# Replacements in a minibinder against an archaeal phosphatase

The target is archaeal D,D-heptose 1,7-bisphosphate phosphatase.

Target sequence: MSVHRAVFLDRDGVLTREKLDYVRTPEELEILPAIEAPLQEIRRRGFRIVIITNQSVVGRGLATDREMSRIHEKLRSELARLGCSVDGIYYCPHRPEEECSCRKPKPGLILRAADELGIDVARSYMIGDKEIDMEAARRAGCRGIRVPTNGTGLGEAVRNIALAEELSGK

Starting binder: MRKIYLNRRGEVQAYVLDRDGRTLIYLRLNARDDRDFRDFVDFFRDHFGGRDDRIEVRNDRRDDRFDDRR

Structure prediction before any mutation:
Amino acid sequence: MSVHRAVFLDRDGVLTREKLDYVRTPEELEILPAIEAPLQEIRRRGFRIVIITNQSVVGRGLATDREMSRIHEKLRSELARLGCSVDGIYYCPHRPEEECSCRKPKPGLILRAADELGIDVARSYMIGDKEIDMEAARRAGCRGIRVPTNGTGLGEAVRNIALAEELSGK
Amino acid sequence: MRKIYLNRRGEVQAYVLDRDGRTLIYLRLNARDDRDFRDFVDFFRDHFGGRDDRIEVRNDRRDDRFDDRR
Repeated sequence: MSVHRAVFLDRDGVLTREKLDYVRTPEELEILPAIEAPLQEIRRRGFRIVIITNQSVVGRGLATDREMSRIHEKLRSELARLGCSVDGIYYCPHRPEEECSCRKPKPGLILRAADELGIDVARSYMIGDKEIDMEAARRAGCRGIRVPTNGTGLGEAVRNIALAEELSGK
Repeated sequence: MRKIYLNRRGEVQAYVLDRDGRTLIYLRLNARDDRDFRDFVDFFRDHFGGRDDRIEVRNDRRDDRFDDRR
């Protein structure tokens, strides 16, 4: 029985700067500005925070799963320094042509996180910067909210969650 | 100008789109009857729709083909 609600978040373009090149080391990871208060508000509202990201850099052989683990350890540490704990980080390592079950816009990562963490996707939100994020949300049966890539739109996204909760809660 | 689509197929599915047709907000709502559905439409009009926005009620699934060649 799923008892938790979550905000699923893309990594690149939403929490960290999306770059033209791949992020392959922790040193290349850059936290975007203006994410602290929105993340704290998500937590205050009782949502789990779960990161869902496509990382084809691994399937292309340009980074290993071990290197990705180190990148995500740094990400957790940086977010913890901002007072924000993350309940899970899920990534798809595959290239688009591998036809896996997890690469967004497929819902596989969201559904796996929901199963492992006891999340009710129907009362949960996906925040992403691309149409594939919105489509992954739709296919998973959860709600979707878009933000501009590399912007400061996370605060507005959280305000839209608040409005949607008001609509649902009555 | 943004477009707002409501697609009643079992659950109410609400889409707020930008002028290029990209999804800004996607919500799933539970309407028990036609009154609930009308209340959701009014809520969307009041909170997300501007004077220049349009609300379309749809019962068809949107085309979701994506270019995934990167």

Every structure and outcome here comes from computational prediction, not laboratory measurement.

## The helix beside the target's C-terminus

The first candidate makes the replacements Asp36Gln/Phe40Lys in the binder's first helix. Asp36 has no lasting target contact, while Phe40 rests on the target's Leu167. (All residues numbered above 100 belong to the target, the others to the binder.)

The call is that predicted binding is sharply up. Gln36 hydrogen-bonds to the backbone of Lys170, and Lys40 touches both Leu167 and Lys170. Removing an acid and adding a base may suit the target's C-terminus, though neither replacement can be credited alone. This candidate becomes the template, the best design so far, on which further replacements are made.

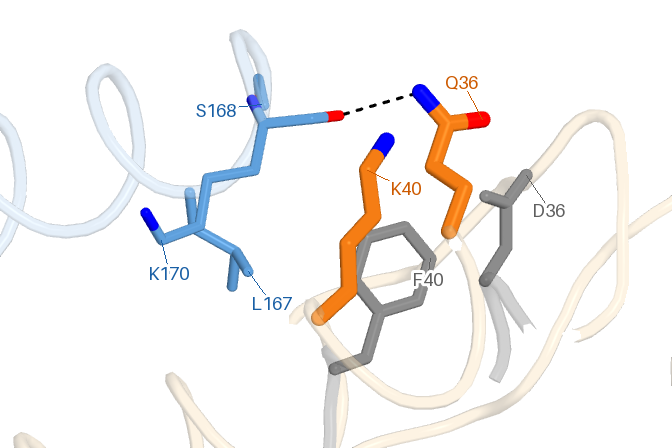
Phe40Lys and Asp36Gln, with old side chains gray, new ones orange, and the target's Leu167, Ser168 and Lys170 blue. The close-ups each come from a single predicted structure, whose polar contacts are dashed; the text goes by what most predictions agree on, which may be fewer bonds.

## The paired strand and its surroundings

Next comes Leu27Phe/Lys40Tyr/Phe66Arg. Leu27, on the binder's third strand, touches Arg143 and Ala164; Lys40 meets Leu167 and Lys170; and Phe66, in the second helix, meets Pro105 and Glu135.

Benchmarked against the template, this candidate ranks far lower for predicted binding. The binder shifts, Phe27 additionally reaches Tyr125 and Ile145, Arg66 finds no partner, and positions 36 and 40 lose Lys170. The added bulk may displace the binder.

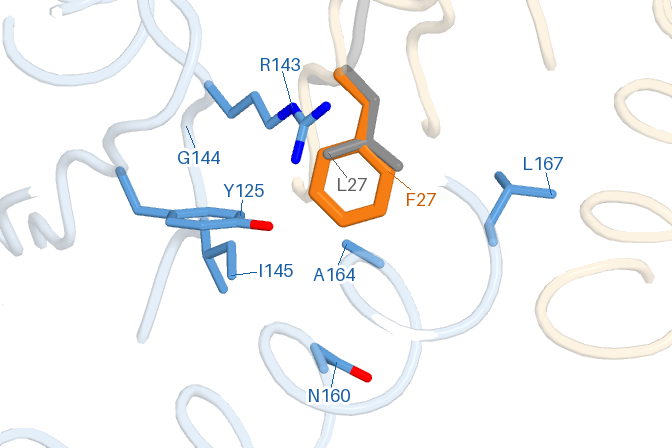
Leu27Phe among the target's Tyr125, Arg143, Ile145 and Ala164.

Tyr26Trp enlarges a third-strand residue that lies against Arg138 and Arg143 and pairs its backbone with Gly144. Assuming the binder acquires it, the complex is expected to be much less stable. Trp26 keeps those contacts and adds Gly141 and Cys142, while Lys40 loses Lys170. These changes hardly explain so large a drop.

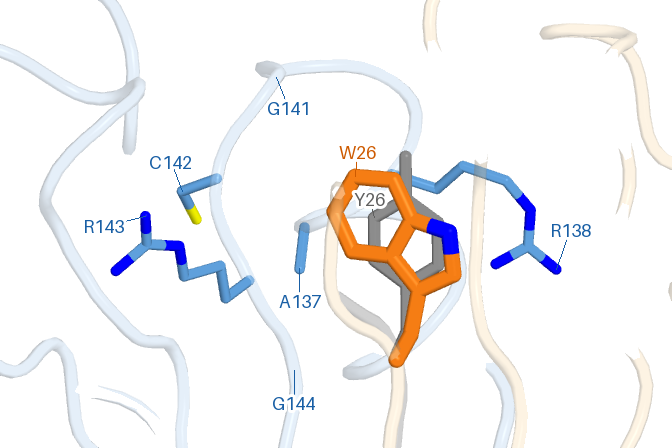
Tyr26Trp beside the target's Arg138, Gly141, Cys142 and Arg143.

In Leu24Ile/Arg62Lys, the strand residue Leu24 starts out paired with the backbone of Arg146, and the loop residue Arg62 grazes Arg138. Computed against the template, the outcome is negative for binding. Ile24 keeps the pairing, and Lys62 has no persistent contact, leaving the cause unclear.

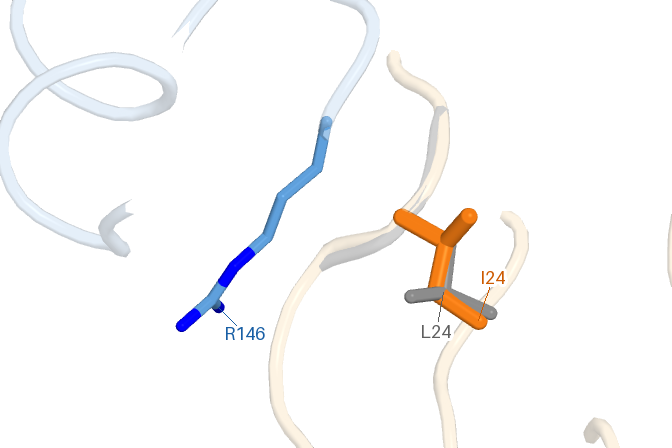
Leu24Ile beside the target's Arg146.

Arg2Phe changes a first-strand residue with no regular target partner. Here the prediction is that binding is up. Phe2 also stays off the target, but Arg28 gains a backbone hydrogen bond to Arg143, Leu29 reaches Ser168, and Lys40 bonds to the backbone of Leu167. The effect is presumably indirect. Phe2 enters the template.

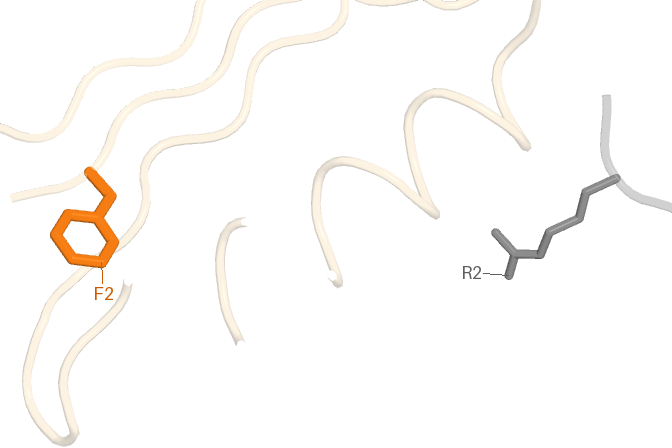
Arg2Phe, with the old binder laid onto the new pose and no target residue near enough to draw.

Thr23Ile alters a loop residue that touches Met134 and hydrogen-bonds to Glu131 through both backbone and side chain. Set against the template, it ranks about equally for modelled binding. Ile23 keeps Met134 and the backbone bond, suggesting that the hydroxyl is dispensable. The template retains threonine.

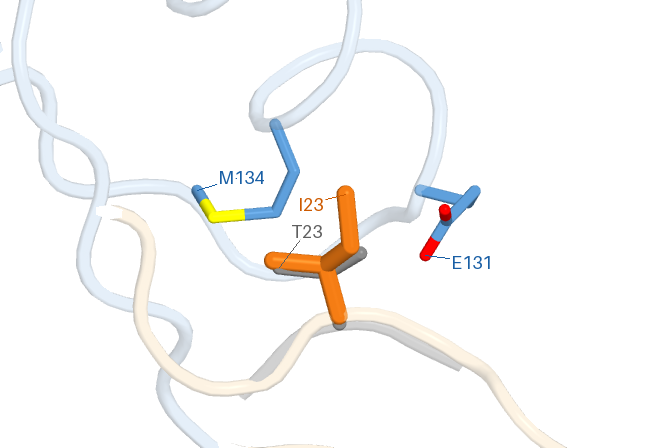
Thr23Ile beside the target's Glu131 and Met134.

Leu6Arg/Gln13Asp/Tyr26Trp combines two strand positions outside the interface with the tyrosine on Arg138 and Arg143. With these replacements, the complex is predicted to be about as stable as before. Arg6 and Asp13 remain outside, and Trp26 reaches Gly141 as Arg28 stops leaning on it, possibly an even trade. The template stands.

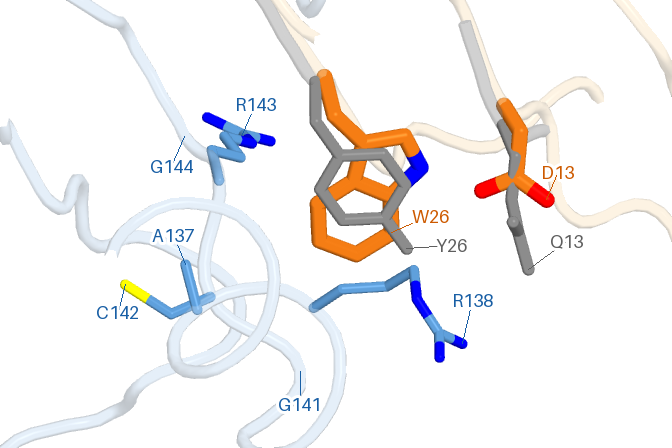
Tyr26Trp and Gln13Asp, with the target's Arg138, Gly141 and Arg143.

## Where strand and helix flank the site

Arg22Phe/Arg28Ser/Lys40Tyr removes three positive charges. Arg22 sits in a loop against the like-charged Arg146. Arg28 hydrogen-bonds to the backbone of Gly141, and Lys40 to those of Leu167, Ser168 and Lys170.

Relative to the template, the computed outcome is negative for binding. Phe22 meets Glu131, but Ser28 loses Gly141, and Tyr40 merely rests on Leu167. The lost hydrogen bonds probably outweigh any relief from charge repulsion.

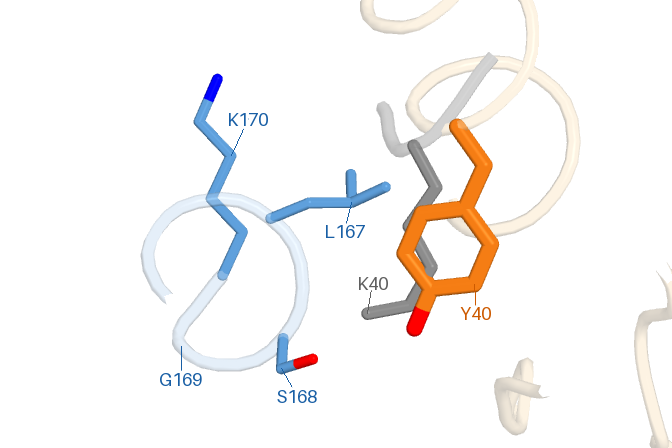
Lys40Tyr beside the target's Leu167, Ser168 and Lys170.

Leu6Arg/Tyr26Trp revisits the noncontacting Leu6 and the ring on Arg138 and Arg143, leaving Gln13 alone. The call for predicted binding is flat, so neither replacement is kept. Trp26 adds Cys142, and Arg6 stays off the target. Tryptophan's earlier penalty apparently depends on the rest of the binder.

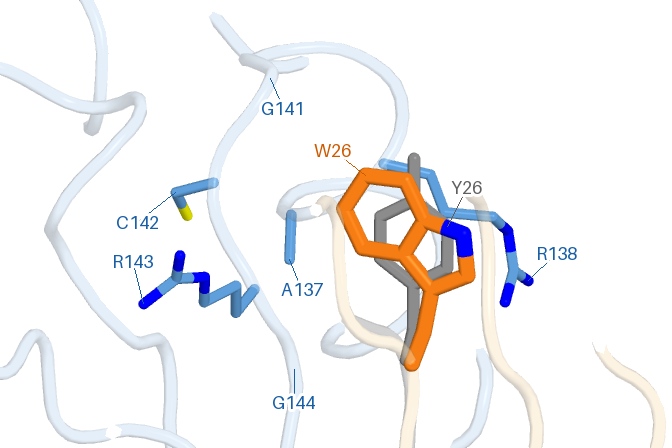
Tyr26Trp with the target's Arg138, Cys142 and Arg143.

Gln13Asp alone changes a second-strand residue that lacks a target partner. Compared with the template, it ranks about level for predicted binding and is not adopted. Asp13 has no partner either, which may explain the indifference despite small contact losses elsewhere.

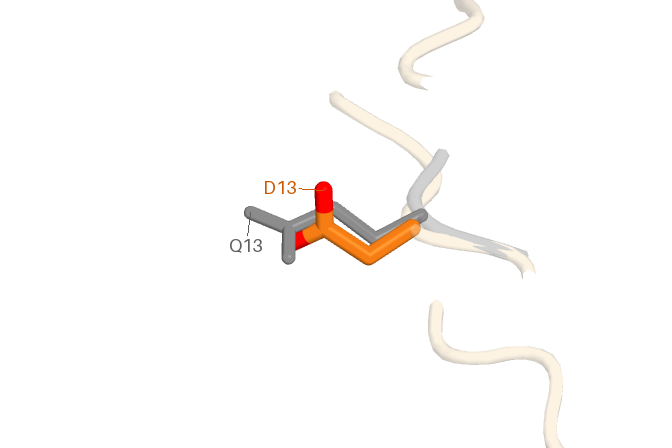
Gln13Asp, with no target residue near enough to draw.

Lys40Arg keeps the charge of the lysine that bonds to Leu167, Ser168 and Lys170. If the binder takes it on, the modelled complex becomes less stable. Arg40 holds only Leu167, which the binder's Phe44 no longer touches. Lysine's compact ammonium group likely fits these clustered backbone oxygens better than a flat guanidinium.

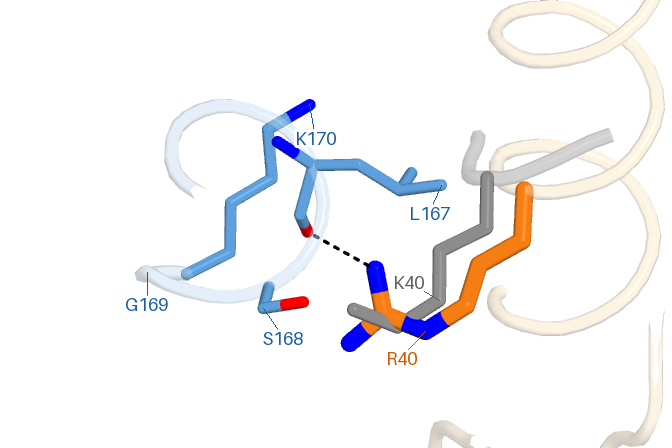
Lys40Arg beside the target's Leu167, Ser168 and Lys170.

Leu24Gln/Leu27Phe/Arg28Lys reworks the third strand, where Leu24 pairs with Arg146, Leu27 meets Arg143 and Ala164, and Arg28 bonds to Gly141. The computed comparison with the template is strongly negative for binding. Gln24 preserves the pairing and Phe27 adds Ile145, but Lys28 loses Gly141, and contacts with the target's C-terminus thin out. Crowding at 27 and shorter reach at 28 may both contribute.

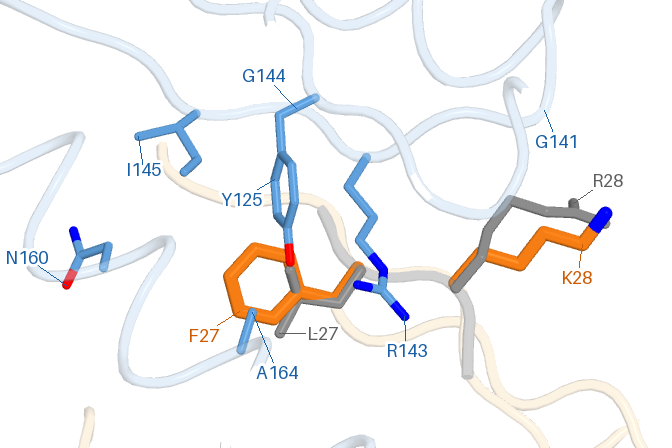
Leu27Phe and Arg28Lys with the target's Gly141, Arg143, Ile145 and Ala164.

## The hydrophobic patch and the strand edge

Thr23Leu/Tyr26Glu/Phe44Val replaces the partners of Glu131 and Met134, of Arg138 and Arg143, and of Leu167, respectively. The prediction is that binding is steeply down. The binder cannot be placed reliably, so its new contacts are unknown. Losing both aromatic surfaces is a plausible cause.

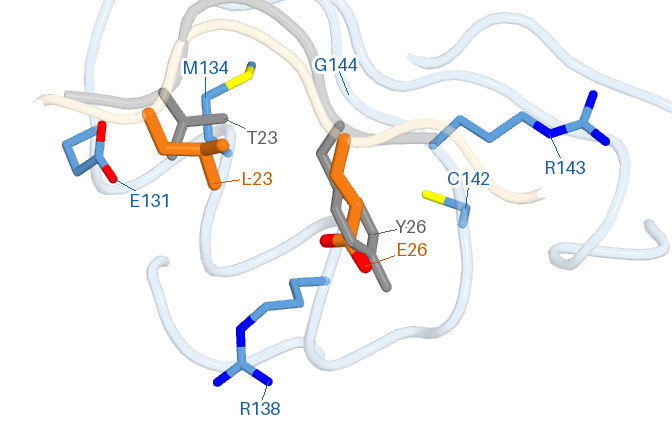
Tyr26Glu and Thr23Leu laid onto the earlier pose, near the target's Glu131, Met134, Arg138 and Arg143.

Arg28Ser/Leu29Thr/Phe48Val changes Arg28 at Gly141, Leu29 on Leu167 and Ser168, and the loop residue Phe48 on Leu163 and Ala164. Benchmarked against the template, it ranks far lower for predicted binding. No dependable arrangement emerges, perhaps because the smaller side chains cover too little of the target's terminal helix.

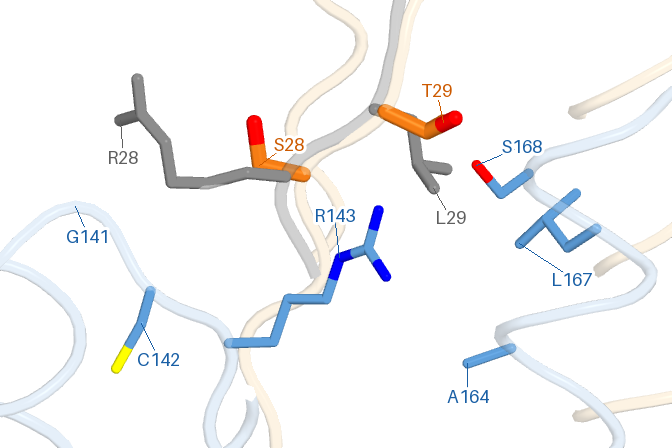
Arg28Ser and Leu29Thr laid onto the earlier pose, near the target's Gly141, Leu167 and Ser168.

Leu27Val/Lys40Gln/Phe44Ala alters the leucine on Arg143 and Ala164, along with two helix residues on Leu167. Given these replacements, the complex is expected to be much less stable. Val27 trades Ala164 for Leu167, Gln40 loses Ser168 and Lys170, and Ala44 only brushes Leu167. Looser packing and lost hydrogen bonds probably act together.

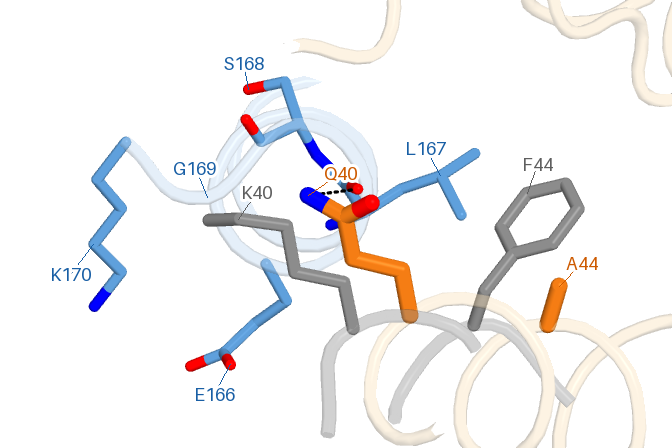
Lys40Gln and Phe44Ala beside the target's Leu167, Ser168 and Lys170.

In Ile4Leu/Thr23Ile/Arg28Lys, Ile4 begins off the interface in the first strand, Thr23 bonds to Glu131, and Arg28 to Gly141. Computed against the template, the result is negative for binding. Both side-chain bonds disappear, and Lys40 stops resting on Lys170. Since Thr23Ile alone is neutral, suspicion falls on Lys28, though Leu4 could matter.

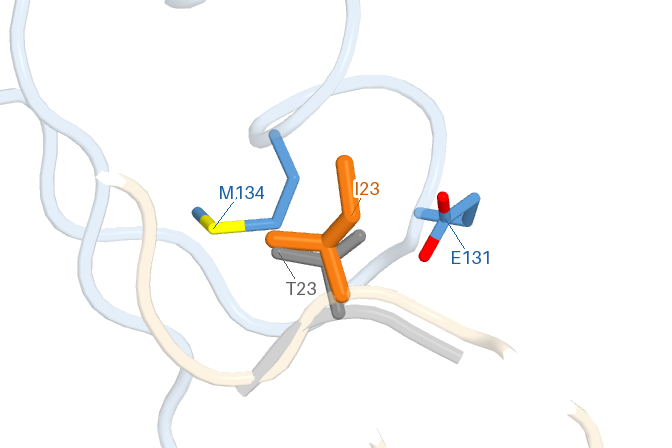
Thr23Ile with the target's Glu131 and Met134.

Phe2Arg/Leu6Arg/Tyr26Trp changes two noncontacting first-strand residues and the tyrosine on Arg138 and Arg143. The call is that predicted binding is up, making this the template. Trp26 adds Gly141 and Cys142, Phe48 reaches Leu167, and neither arginine engages the target.

Only Arg6 separates this candidate from the much poorer one that tried Tyr26Trp alone, and only Arg2 separates it from the neutral Leu6Arg/Tyr26Trp. Both arginines therefore seem to help alongside tryptophan, although the contacts do not show how.

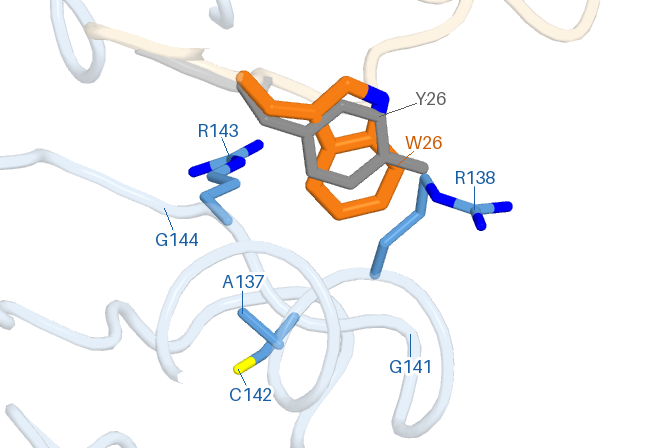
Tyr26Trp against the target's Arg138, Gly141, Cys142 and Arg143.

Leu27Phe, now alone, replaces the leucine on Arg143 and Ala164. Next to the template, it ranks far lower for modelled binding, and its position on the target is uncertain. Every candidate containing Phe27 fares very poorly, suggesting that this site cannot comfortably hold the ring.

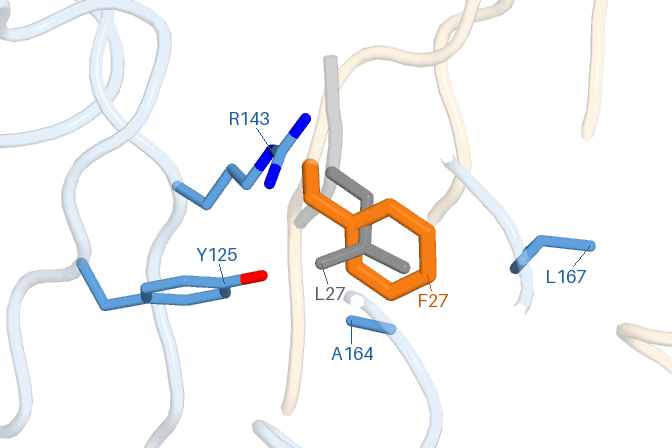
Leu27Phe near the target's Tyr125, Arg143, Ala164 and Leu167.

## The interface as a whole

The best design carries Leu6Arg/Tyr26Trp/Asp36Gln/Phe40Lys and is predicted to bind far better than the starting binder.

Its sequence: MRKIYRNRRGEVQAYVLDRDGRTLIWLRLNARDDRQFRDKVDFFRDHFGGRDDRIEVRNDRRDDRFDDRR

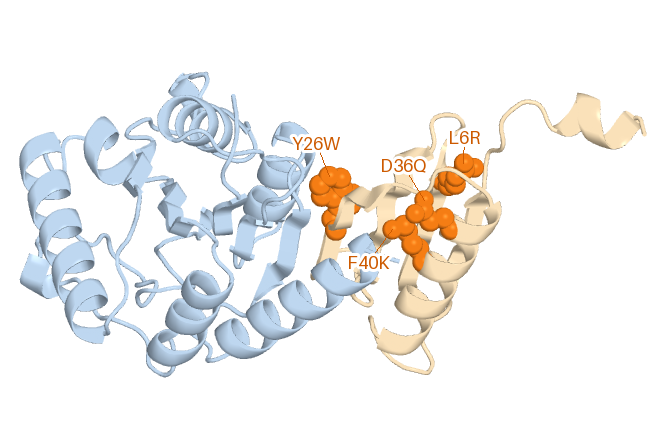
The whole final complex, with the target pale blue, the binder pale orange and side chains that differ from the start as orange spheres.

The predictions favor a binder strand whose positions 24 and 26 pair with the backbones of the target's Arg146 and Gly144. Along it, they prefer leucine at 27, arginine at 28 to reach Gly141, and an aromatic ring at 26, where tryptophan comes out ahead only with Arg2 and Arg6. The target's C-terminal backbone is best served by lysine at 40, accompanied by glutamine at 36. Large hydrophobic residues at 29, 43, 44 and 48 cover the target helix around Leu167.

The predictions tolerate isoleucine at 23 and aspartate at 13. They argue against phenylalanine at 27, even arginine in place of Lys40, and combinations that shorten Arg28 or shrink the hydrophobic patch.